A protein surface rich in alanine gives a binder little to grip: its methyl groups are hydrophobic, but they barely rise above the backbone and offer no side-chain hydrogen bonds. That is the problem at this site on the PhnB protein from Bacteroidota, addressed here with a 73-residue minibinder. The structures and binding effects below are a prediction model's presumably sensible estimates, and none has been measured.

Target sequence: METVTPTFAPQLYIPNGVKDVDFYVNGLGAVELRRFSNDDGTIHVSELSIHGAVFHLHEETRNPASFSPLRHQGSTVTIGLFVDNVDACMARAVAAGAKITSPVQDYDYGYRQGDVTDPFGHIWMFESRI

Starting binder sequence: GLTEEQTEELGEKLKEIIEEDPDVEYIVVVVFLFKNSKGEYYYTVVIIVYIEDKETGKLEAKVIIIKFPAKLQ

Co-folded model of the target and the binder:
């Protein structure tokens, strides 16, 4: 018997013409599970996993809601990654091309957190419980 | 790992950073071995310099990235 337990995987929009997922592999430790490419070799959609947490990269379409943050100068979403070592994860992401948007700090609500913006404008927060 | 020459170059860069800015709070230095989509390996040294803005009390981050070729067997 085949059943589906509800889960979710964010779909992150990226610009047209992208040919690799190197930032996610090098910067976030993702593994690319599947890729569907356009005829010219650019990515139509990529399926990635960070330690079993699945997300997708999808090129922009004509749908007004499918634009990447780069076209809108920002994002309404911050994607949280709970990690063992926030400083190391920040350094790794930056080394692969992310920009720091909030330096690593300890916060009084009991978390160590730092934010980066990835090369396509998506915001990632690395966090750990203090 | 980095060659002796590459390590020396990194050391000179770190010395410059510390000497240029007395407001540095701390520095994070990490070396990563990355692979591009063509299968080529390279070292990426990231230096994150955290500087306190004395007027606001806020931390700012300055990032310096140095890439070295990697000749893996």
């Amino acid at each position: 018997m085949e059943t589906v337990t509800p889960t979710f995987a964010p779909q992150l929009y990226i610009p047209n013409g992208v040919k690799d997922v190197d930032f996610y592999v090098n910067g976030l430790g993702a593994v690319e599970l599947r890729r569907f490419s356009n005829d010219d070799g650019t990515i139509h959609v990529s399926e990635l996993s960070i330690h079993g947490a699945v997300f997708h990269l999808h090129e922009e379409t004509r749908n007004p809601a499918s634009f990447s943050p780069l076209r809108h100068q920002g994002s309404t979403v911050t994607i949280g990654l709970f990690v063992d070592n926030v400083d190391a994860c920040m350094a790794r992401a930056v080394a692969a091309g992310a920009k720091i948007t909030s330096p690593v700090q300890d916060y009084d609500y009991g978390y160590r957190q730092g934010d980066v913006t990835d090369p396509f404008g998506h915001i990632w927060m690395f966090e750990s419980r203090i | 790992g980095l060659t002796e020459e590459q390590t020396e170059e990194l050391g000179e860069k770190l010395k410059e950073i510390i000497e240029e800015d007395p407001d540095v709070e701390y520095i994070v230095v990490v070396v990563f071995l990355f692979k591009n989509s063509k299968g080529e390996y390279y070292y990426t040294v990231v230096i994150i310099v955290y500087i306190e803005d004395k007027e606001t009390g806020k931390l700012e981050a300055k990032v310096i990235i140095i890439k070295f070729p990697a000749k893996l067997q």

The site centers on a target helix bearing Ala91, Arg92, Val94, Ala95 and Ala96. Asp20, Asp22 and Asn26 form a polar edge on one side, while Ile100, Pro103 and Gln105 lie on the other. The binder covers this surface with three strands. Each variant is made from, and compared with, the best design so far, called the template.

## Variant 1: Y26W+I48L

On the binder's first strand, Tyr26 grazes target Val104 and Arg112; on the second, Ile48 rests against Ala91 and Ile100. Changing them to tryptophan and leucine is computed to be unfavorable, and the starting design remains the template.

The model cannot place this variant on the target with confidence, so there are no new contacts to interpret. The larger ring or the shifted branch point could be responsible, but the two are not tested separately.

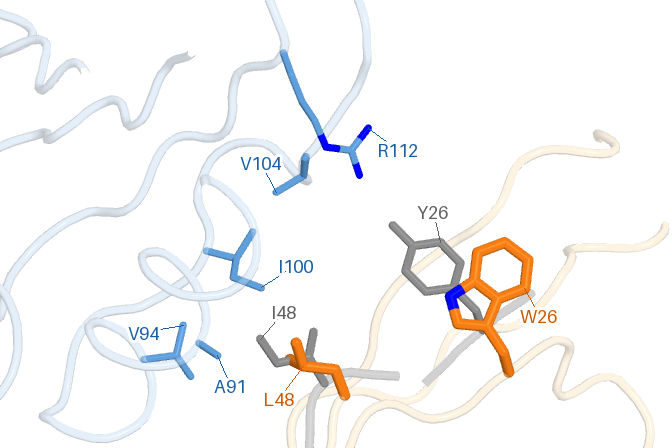
Y26W+I48L near target Ala91, Val94, Ile100, Val104 and Arg112, with old side chains in gray, new ones in orange and target residues in blue. In every panel, a dashed line is a polar contact in that particular model; some don't hold up in repeat predictions, and the text doesn't count them.

## Variant 2: V46A+V63A

Binder Val46, on the second strand, contacts target Ala91, Val94 and Ala95, and Val63, on the third, contacts Val94. With both trimmed to alanine, the variant outperforms the template in silico and replaces it.

Ala46 still meets Ala95, while Ala63 only brushes Val94 and Ile100. Nearby, binder Ala61 gains Pro103 and Ile65 gains Val94, although Ile48 loses Ile100 and Leu59 loses Pro103. Removing bulk may let the sheet settle more comfortably over the helix, but the benefit belongs to the pair.

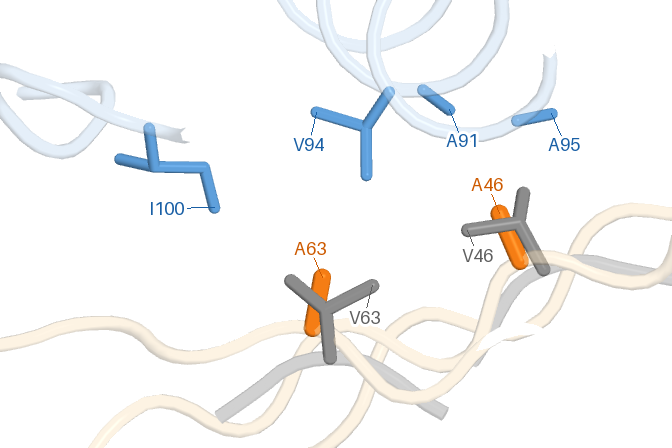
V46A+V63A beside target Ala91, Val94, Ala95 and Ile100.

## Variant 3: F34L

Phe34, on the binder's first strand, lies across target Asn26, Arg92, Ala95 and Ala96. Leucine in its place is predicted to bind worse, and the edit is dropped.

Leu34 keeps Asn26 and Ala95 but misses Arg92 and Ala96, and the backbone hydrogen bond between binder Ser37 and target Asp22 disappears. New contacts from binder Ile48 to Val94 and Ile100 evidently do not compensate. A flat ring probably covers this shallow patch better than a branched aliphatic group.

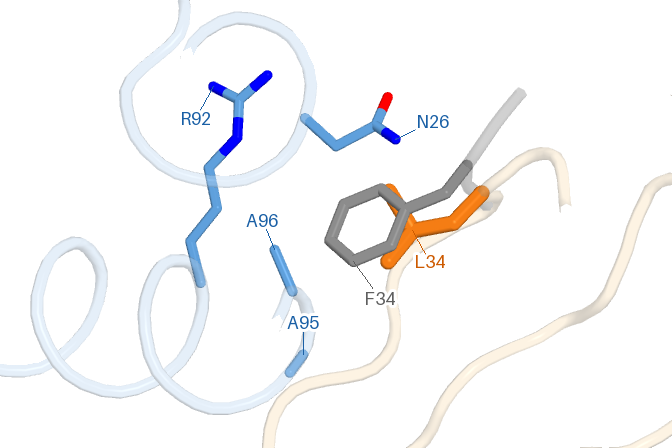
F34L with target Asn26, Arg92, Ala95 and Ala96.

## Variant 4: S37R

Ser37 sits in a binder loop and makes a backbone hydrogen bond to target Asp22. An arginine here underperforms in silico, so serine stays.

Arg37 leans on Asp20 without forming a salt bridge, and the bond to Asp22 is gone. Placing a positive charge near aspartates does not guarantee pairing, and the long side chain may disturb the loop geometry that supports the hydrogen bond.

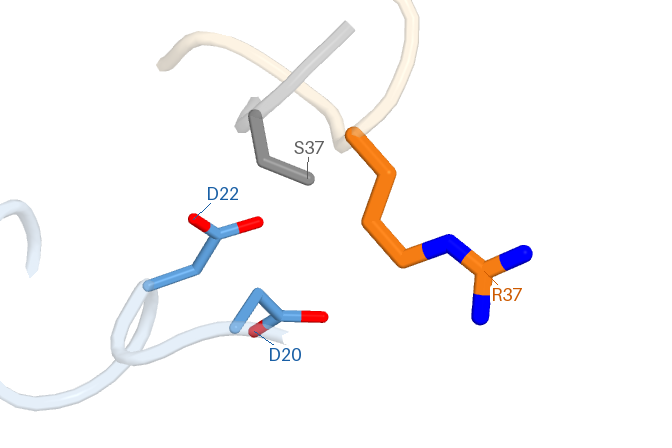
S37R next to target Asp20 and Asp22.

## Variant 5: F34V

Valine, a residue well suited to strands, replaces the binder phenylalanine that spans target Asn26, Arg92, Ala95 and Ala96. The edit is computed to be unfavorable and is not kept.

Val34 makes no lasting contact with the target. The backbone hydrogen bonds from binder Lys35 to Asn26 and from Ser37 to Asp22 both vanish, as does Thr44's contact with Ala95. Elsewhere, binder Tyr26 gains a hydrogen bond to the Val104 backbone, Val30 reaches Ala88 and Ile48 reaches Ile100. This suggests that, without the ring, the sheet tilts away from the polar edge.

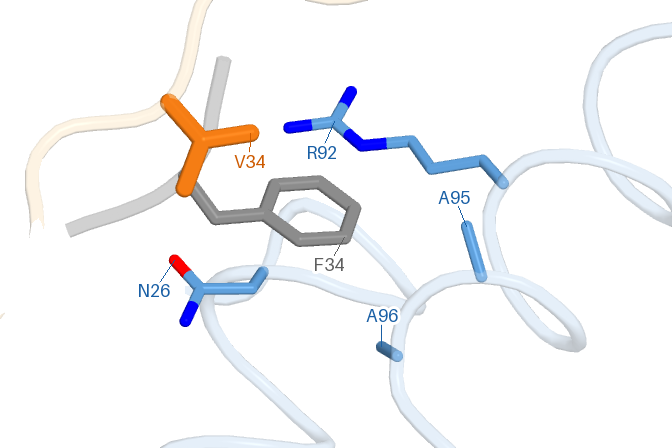
F34V with target Asn26, Arg92, Ala95 and Ala96.

## Variant 6: A61L

Ala61, on the binder's third strand, fits against target Ile100 and Pro103. The variant with leucine here is predicted to bind worse, leaving the template unchanged.

Leu61 touches only Pro103, while binder Tyr50 loses Pro103 and Leu59 loses Gln105. The added bulk probably acts as a spacer, holding neighboring side chains off the target.

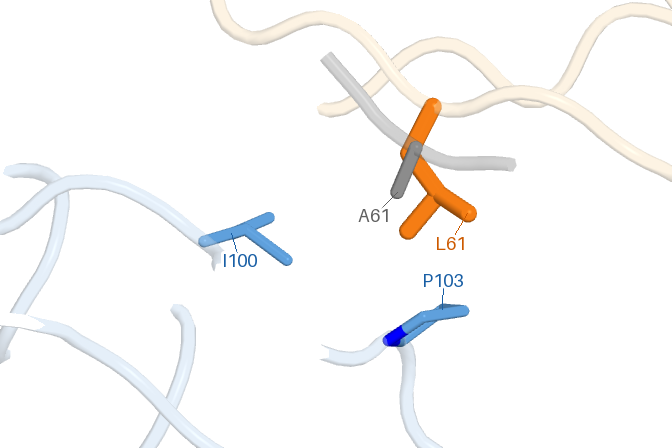
A61L against target Ile100 and Pro103.

## Variant 7: L59I

Binder Leu59, also on the third strand, rests on target Gln105. Swapping it for its isomer isoleucine is computed to be about neutral, and the template keeps leucine.

Ile59 makes only glancing contact with Pro103 and Gln105. This peripheral position seems to tolerate a change in branching when size and hydrophobicity stay the same.

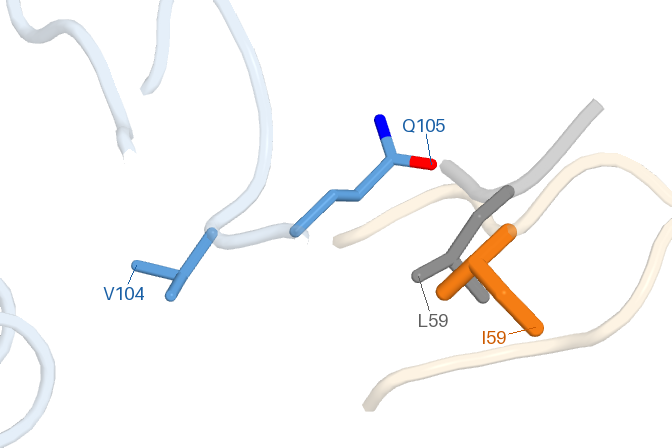
L59I near target Val104 and Gln105.

## Variant 8: I65V

Further along the third strand, binder Ile65 contacts target Val94. Shortening it to valine gives a variant that is predicted to bind better, and this becomes the template.

Val65 meets both Val94 and Ala95, and binder Ile48 picks up Val94 and Ile100. Valine retains the beta branching that suits a strand, and the loss of one carbon plausibly allows a closer fit to the helix. Here a single edit accounts for the gain.

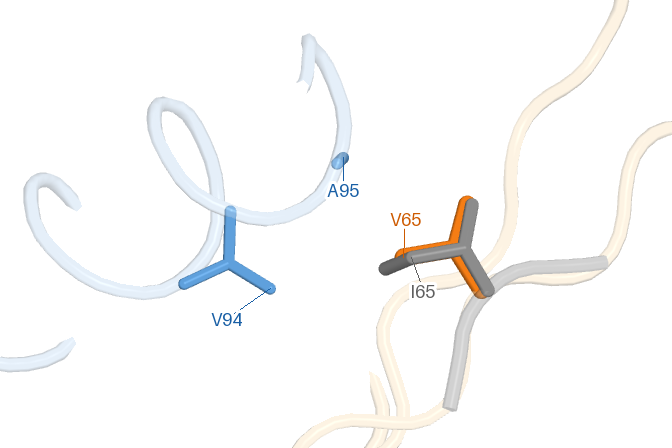
I65V beside target Val94 and Ala95.

## Variant 9: F34M+A63V

Methionine replaces binder Phe34, which covers target Asn26, Arg92, Ala95 and Ala96, and valine returns in place of Ala63, which skims Val94 and Ile100. The combination is computed to be strongly unfavorable and is discarded.

No reliable bound arrangement emerges. The earlier results at position 34 make the loss of the ring a reasonable suspect, but renewed bulk at position 63 may contribute too.

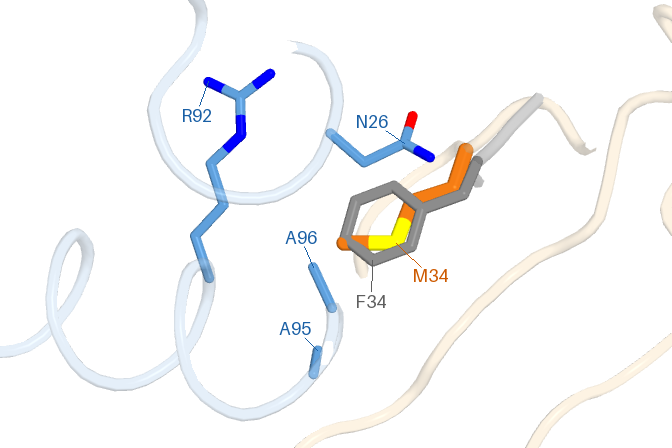
The F34M edit with target Asn26, Arg92, Ala95 and Ala96.

## Variant 10: V30L+I48A

Binder Val30, on the first strand, touches target Ala91, while Ile48 now nestles among Met90, Ala91, Val94 and Ile100. Enlarging the first to leucine and reducing the second to alanine underperforms by a wide margin in silico. Neither edit is retained.

Leu30 reaches Ala88 as well as Ala91, but Ala48 is left with only a faint touch on Ile100. Emptying the hydrophobic space between the target's helix and strand is the likelier cause, although the paired edits leave this unproven.

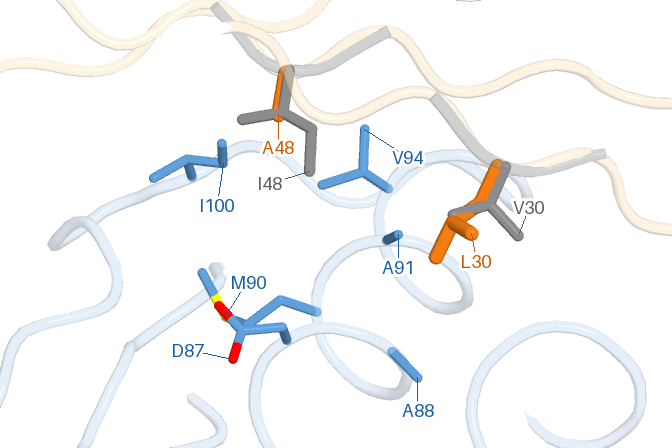
V30L+I48A among target Asp87, Ala88, Met90, Ala91, Val94 and Ile100.

## Variant 11: L59W

Binder Leu59, in contact with target Gln105, is changed to tryptophan. The result is predicted to bind worse, so leucine stays.

Trp59 loses Gln105 and scarcely reaches Pro103. Isoleucine's contacts are also light and cost nothing apparent, so contacts alone do not explain the difference; the large, rigid indole may simply be hard to accommodate.

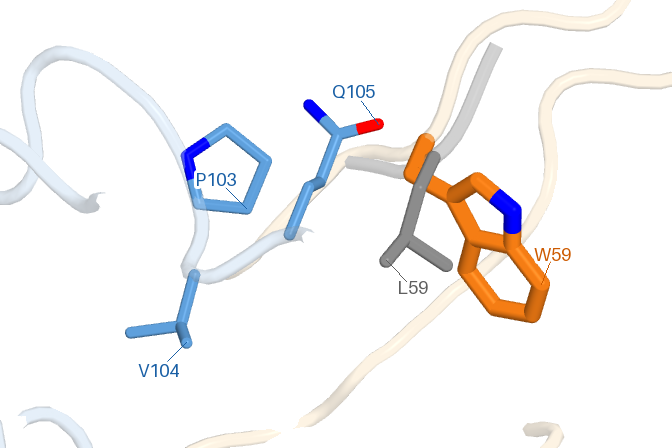
L59W near target Pro103, Val104 and Gln105.

## Variant 12: Y26E+F32K

Two aromatic residues on the binder's first strand become charged: Tyr26, which brushes target Val104, and Phe32, which lies over Ala91, Arg92 and Ala95. This variant is predicted to bind far worse and is set aside.

Glu26 finds no steady partner. Lys32 loses both alanines and keeps only Arg92, bringing two positive charges close together. Repulsion and lost hydrophobic cover at position 32 offer a plausible explanation, though Glu26 may share the cost.

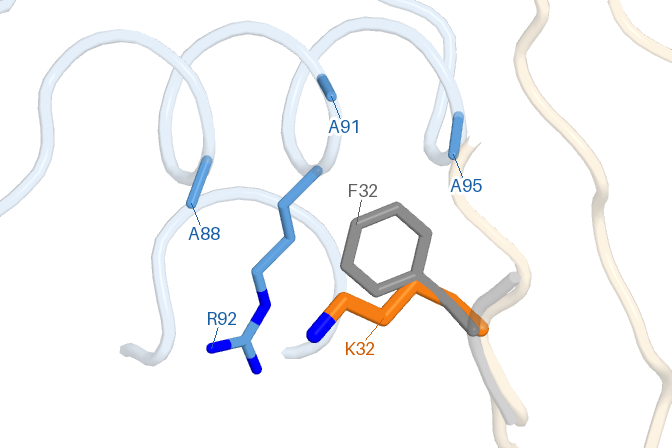
The F32K edit with target Ala88, Ala91, Arg92 and Ala95.

## Variant 13: I27M+T44A

Binder Ile27, on the first strand, has no consistent target contact, and Thr44, on the second, sits against target Ala95. Changing them to methionine and alanine is computed to be favorable, and both edits enter the template.

Met27 likewise stays clear of the target and Ala44 still meets Ala95, so the contacts do not explain the gain. A methyl group may suit Ala95 better than a side chain carrying a hydroxyl, or Met27 may act through the binder's own fold.

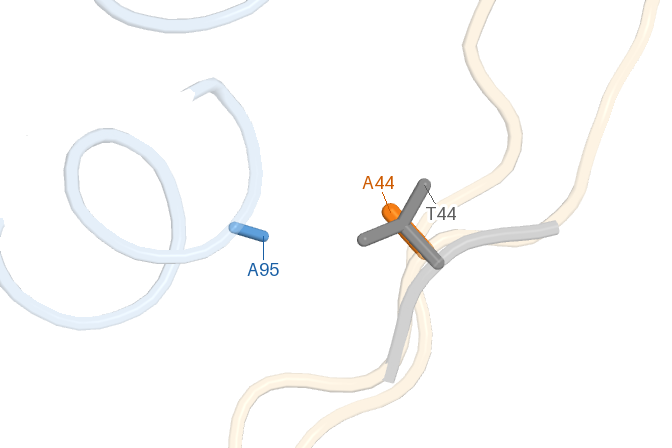
The T44A edit opposite target Ala95.

## Variant 14: F34M+A44Q

Binder Phe34, over target Asn26, Arg92, Ala95 and Ala96, again becomes methionine, this time with glutamine replacing Ala44 opposite Ala95. In silico the variant underperforms severely, and the template stands.

The model finds no dependable placement. Both variants containing Met34 behave this way, which hints that a flexible chain cannot stand in for the ring. Each has a second edit, however, and a long polar glutamine could itself be awkward against Ala95.

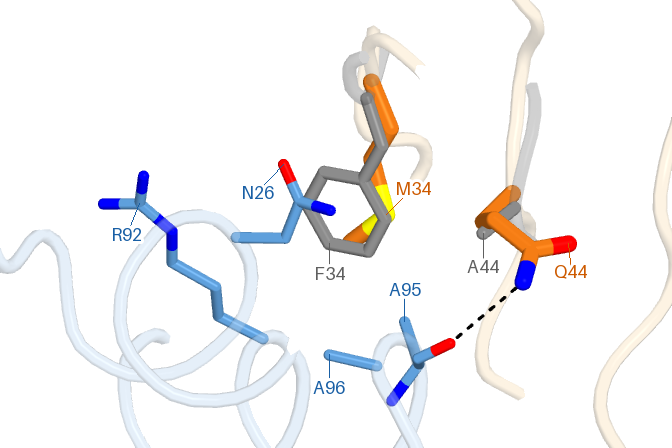
F34M+A44Q with target Asn26, Arg92, Ala95 and Ala96.

## Variant 15: F34W+N36Q

Tryptophan replaces binder Phe34 at the patch formed by target Asn26, Arg92, Ala95 and Ala96, and glutamine replaces Asn36, which lightly touches Asp22. The pair is computed to be highly unfavorable and is not adopted.

Trp34 keeps Asn26, Ala95 and Ala96 but loses Arg92, and Gln36 has no stable contact. Binder Lys35 loses its backbone hydrogen bond to Asn26, and Ala46 loses a contact it has in the template with Ala91. The larger ring may push the strand out of place, although Gln36 cannot be excluded as a cause.

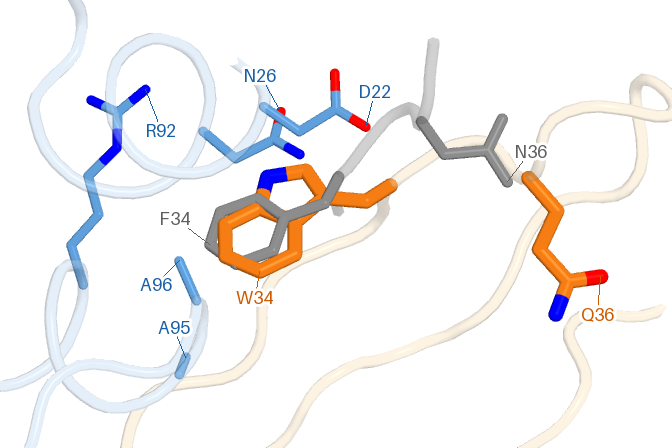
F34W+N36Q near target Asp22, Asn26, Arg92, Ala95 and Ala96.

## Variant 16: Y26R

Binder Tyr26 makes no persistent target contact in the current template. With arginine there, predicted binding is essentially unchanged, and tyrosine is retained.

Arg26 forms a salt bridge with target Asp87 and a hydrogen bond to the Val104 backbone, but it also approaches the positively charged Arg112. Repulsion and the cost of shedding water may cancel what the new bonds provide.

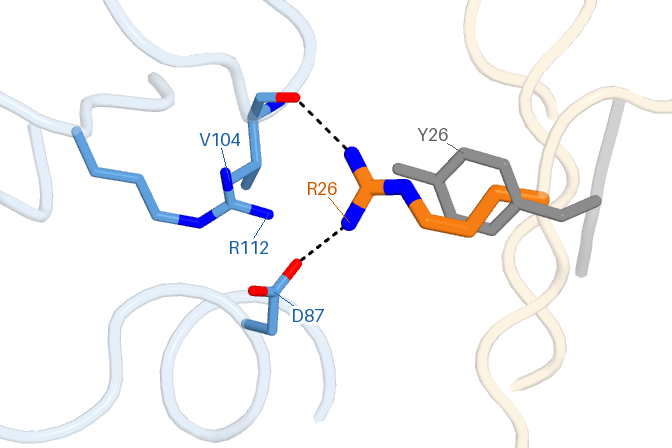
Y26R among target Asp87, Val104 and Arg112.

## What the target asks of a binder

The best design overall is variant 13, which carries I27M+T44A+V46A+V63A+I65V. It is predicted to bind far better than the starting design, and its interface is modelled with confidence.

Final binder sequence: GLTEEQTEELGEKLKEIIEEDPDVEYMVVVVFLFKNSKGEYYYAVAIIVYIEDKETGKLEAKAIVIKFPAKLQ

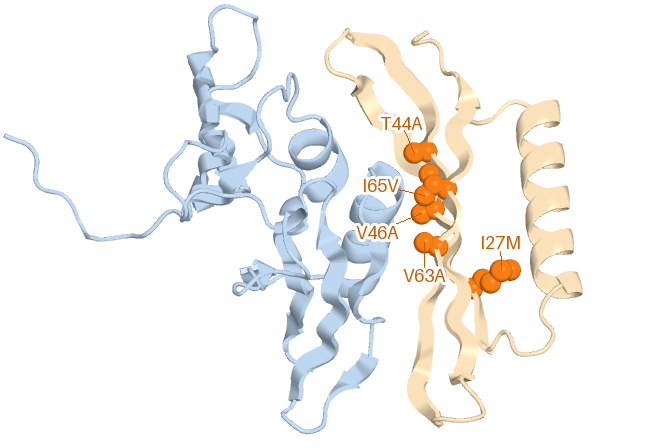
The final complex, with the target in pale blue, the binder in pale orange and side chains that differ from the start as orange spheres.

The predictions favor a close-fitting hydrophobic sheet, with larger side chains at a few specific places. The clearest is binder Phe34, spanning target Asn26, Arg92, Ala95 and Ala96: every variant that replaces it is predicted to bind worse. Phe32 over Ala91, Arg92 and Ala95, and Ile48 among Met90, Ala91, Val94 and Ile100, also appear worth keeping, though that evidence comes from paired edits. Binder Val30, Tyr50 and Leu59 round out the packing on Ala91, Pro103 and Gln105, respectively.

Facing target Val94, Ala95 and Ile100, the model prefers small nonpolar residues: alanine at binder positions 44, 46, 61 and 63, and valine at 65, with single-edit support at 61 and 65. At the polar edge, it favors preserving the backbone hydrogen bonds from binder Lys35 to Asn26 and from Ser37 to Asp22.

The predictions argue against extra bulk at binder positions 59 and 61, arginine at 37 and, less certainly, a positive charge beside target Arg92. Even a new salt bridge at the rim brings no computed gain, whereas every accepted variant makes at least one side chain facing the helix smaller.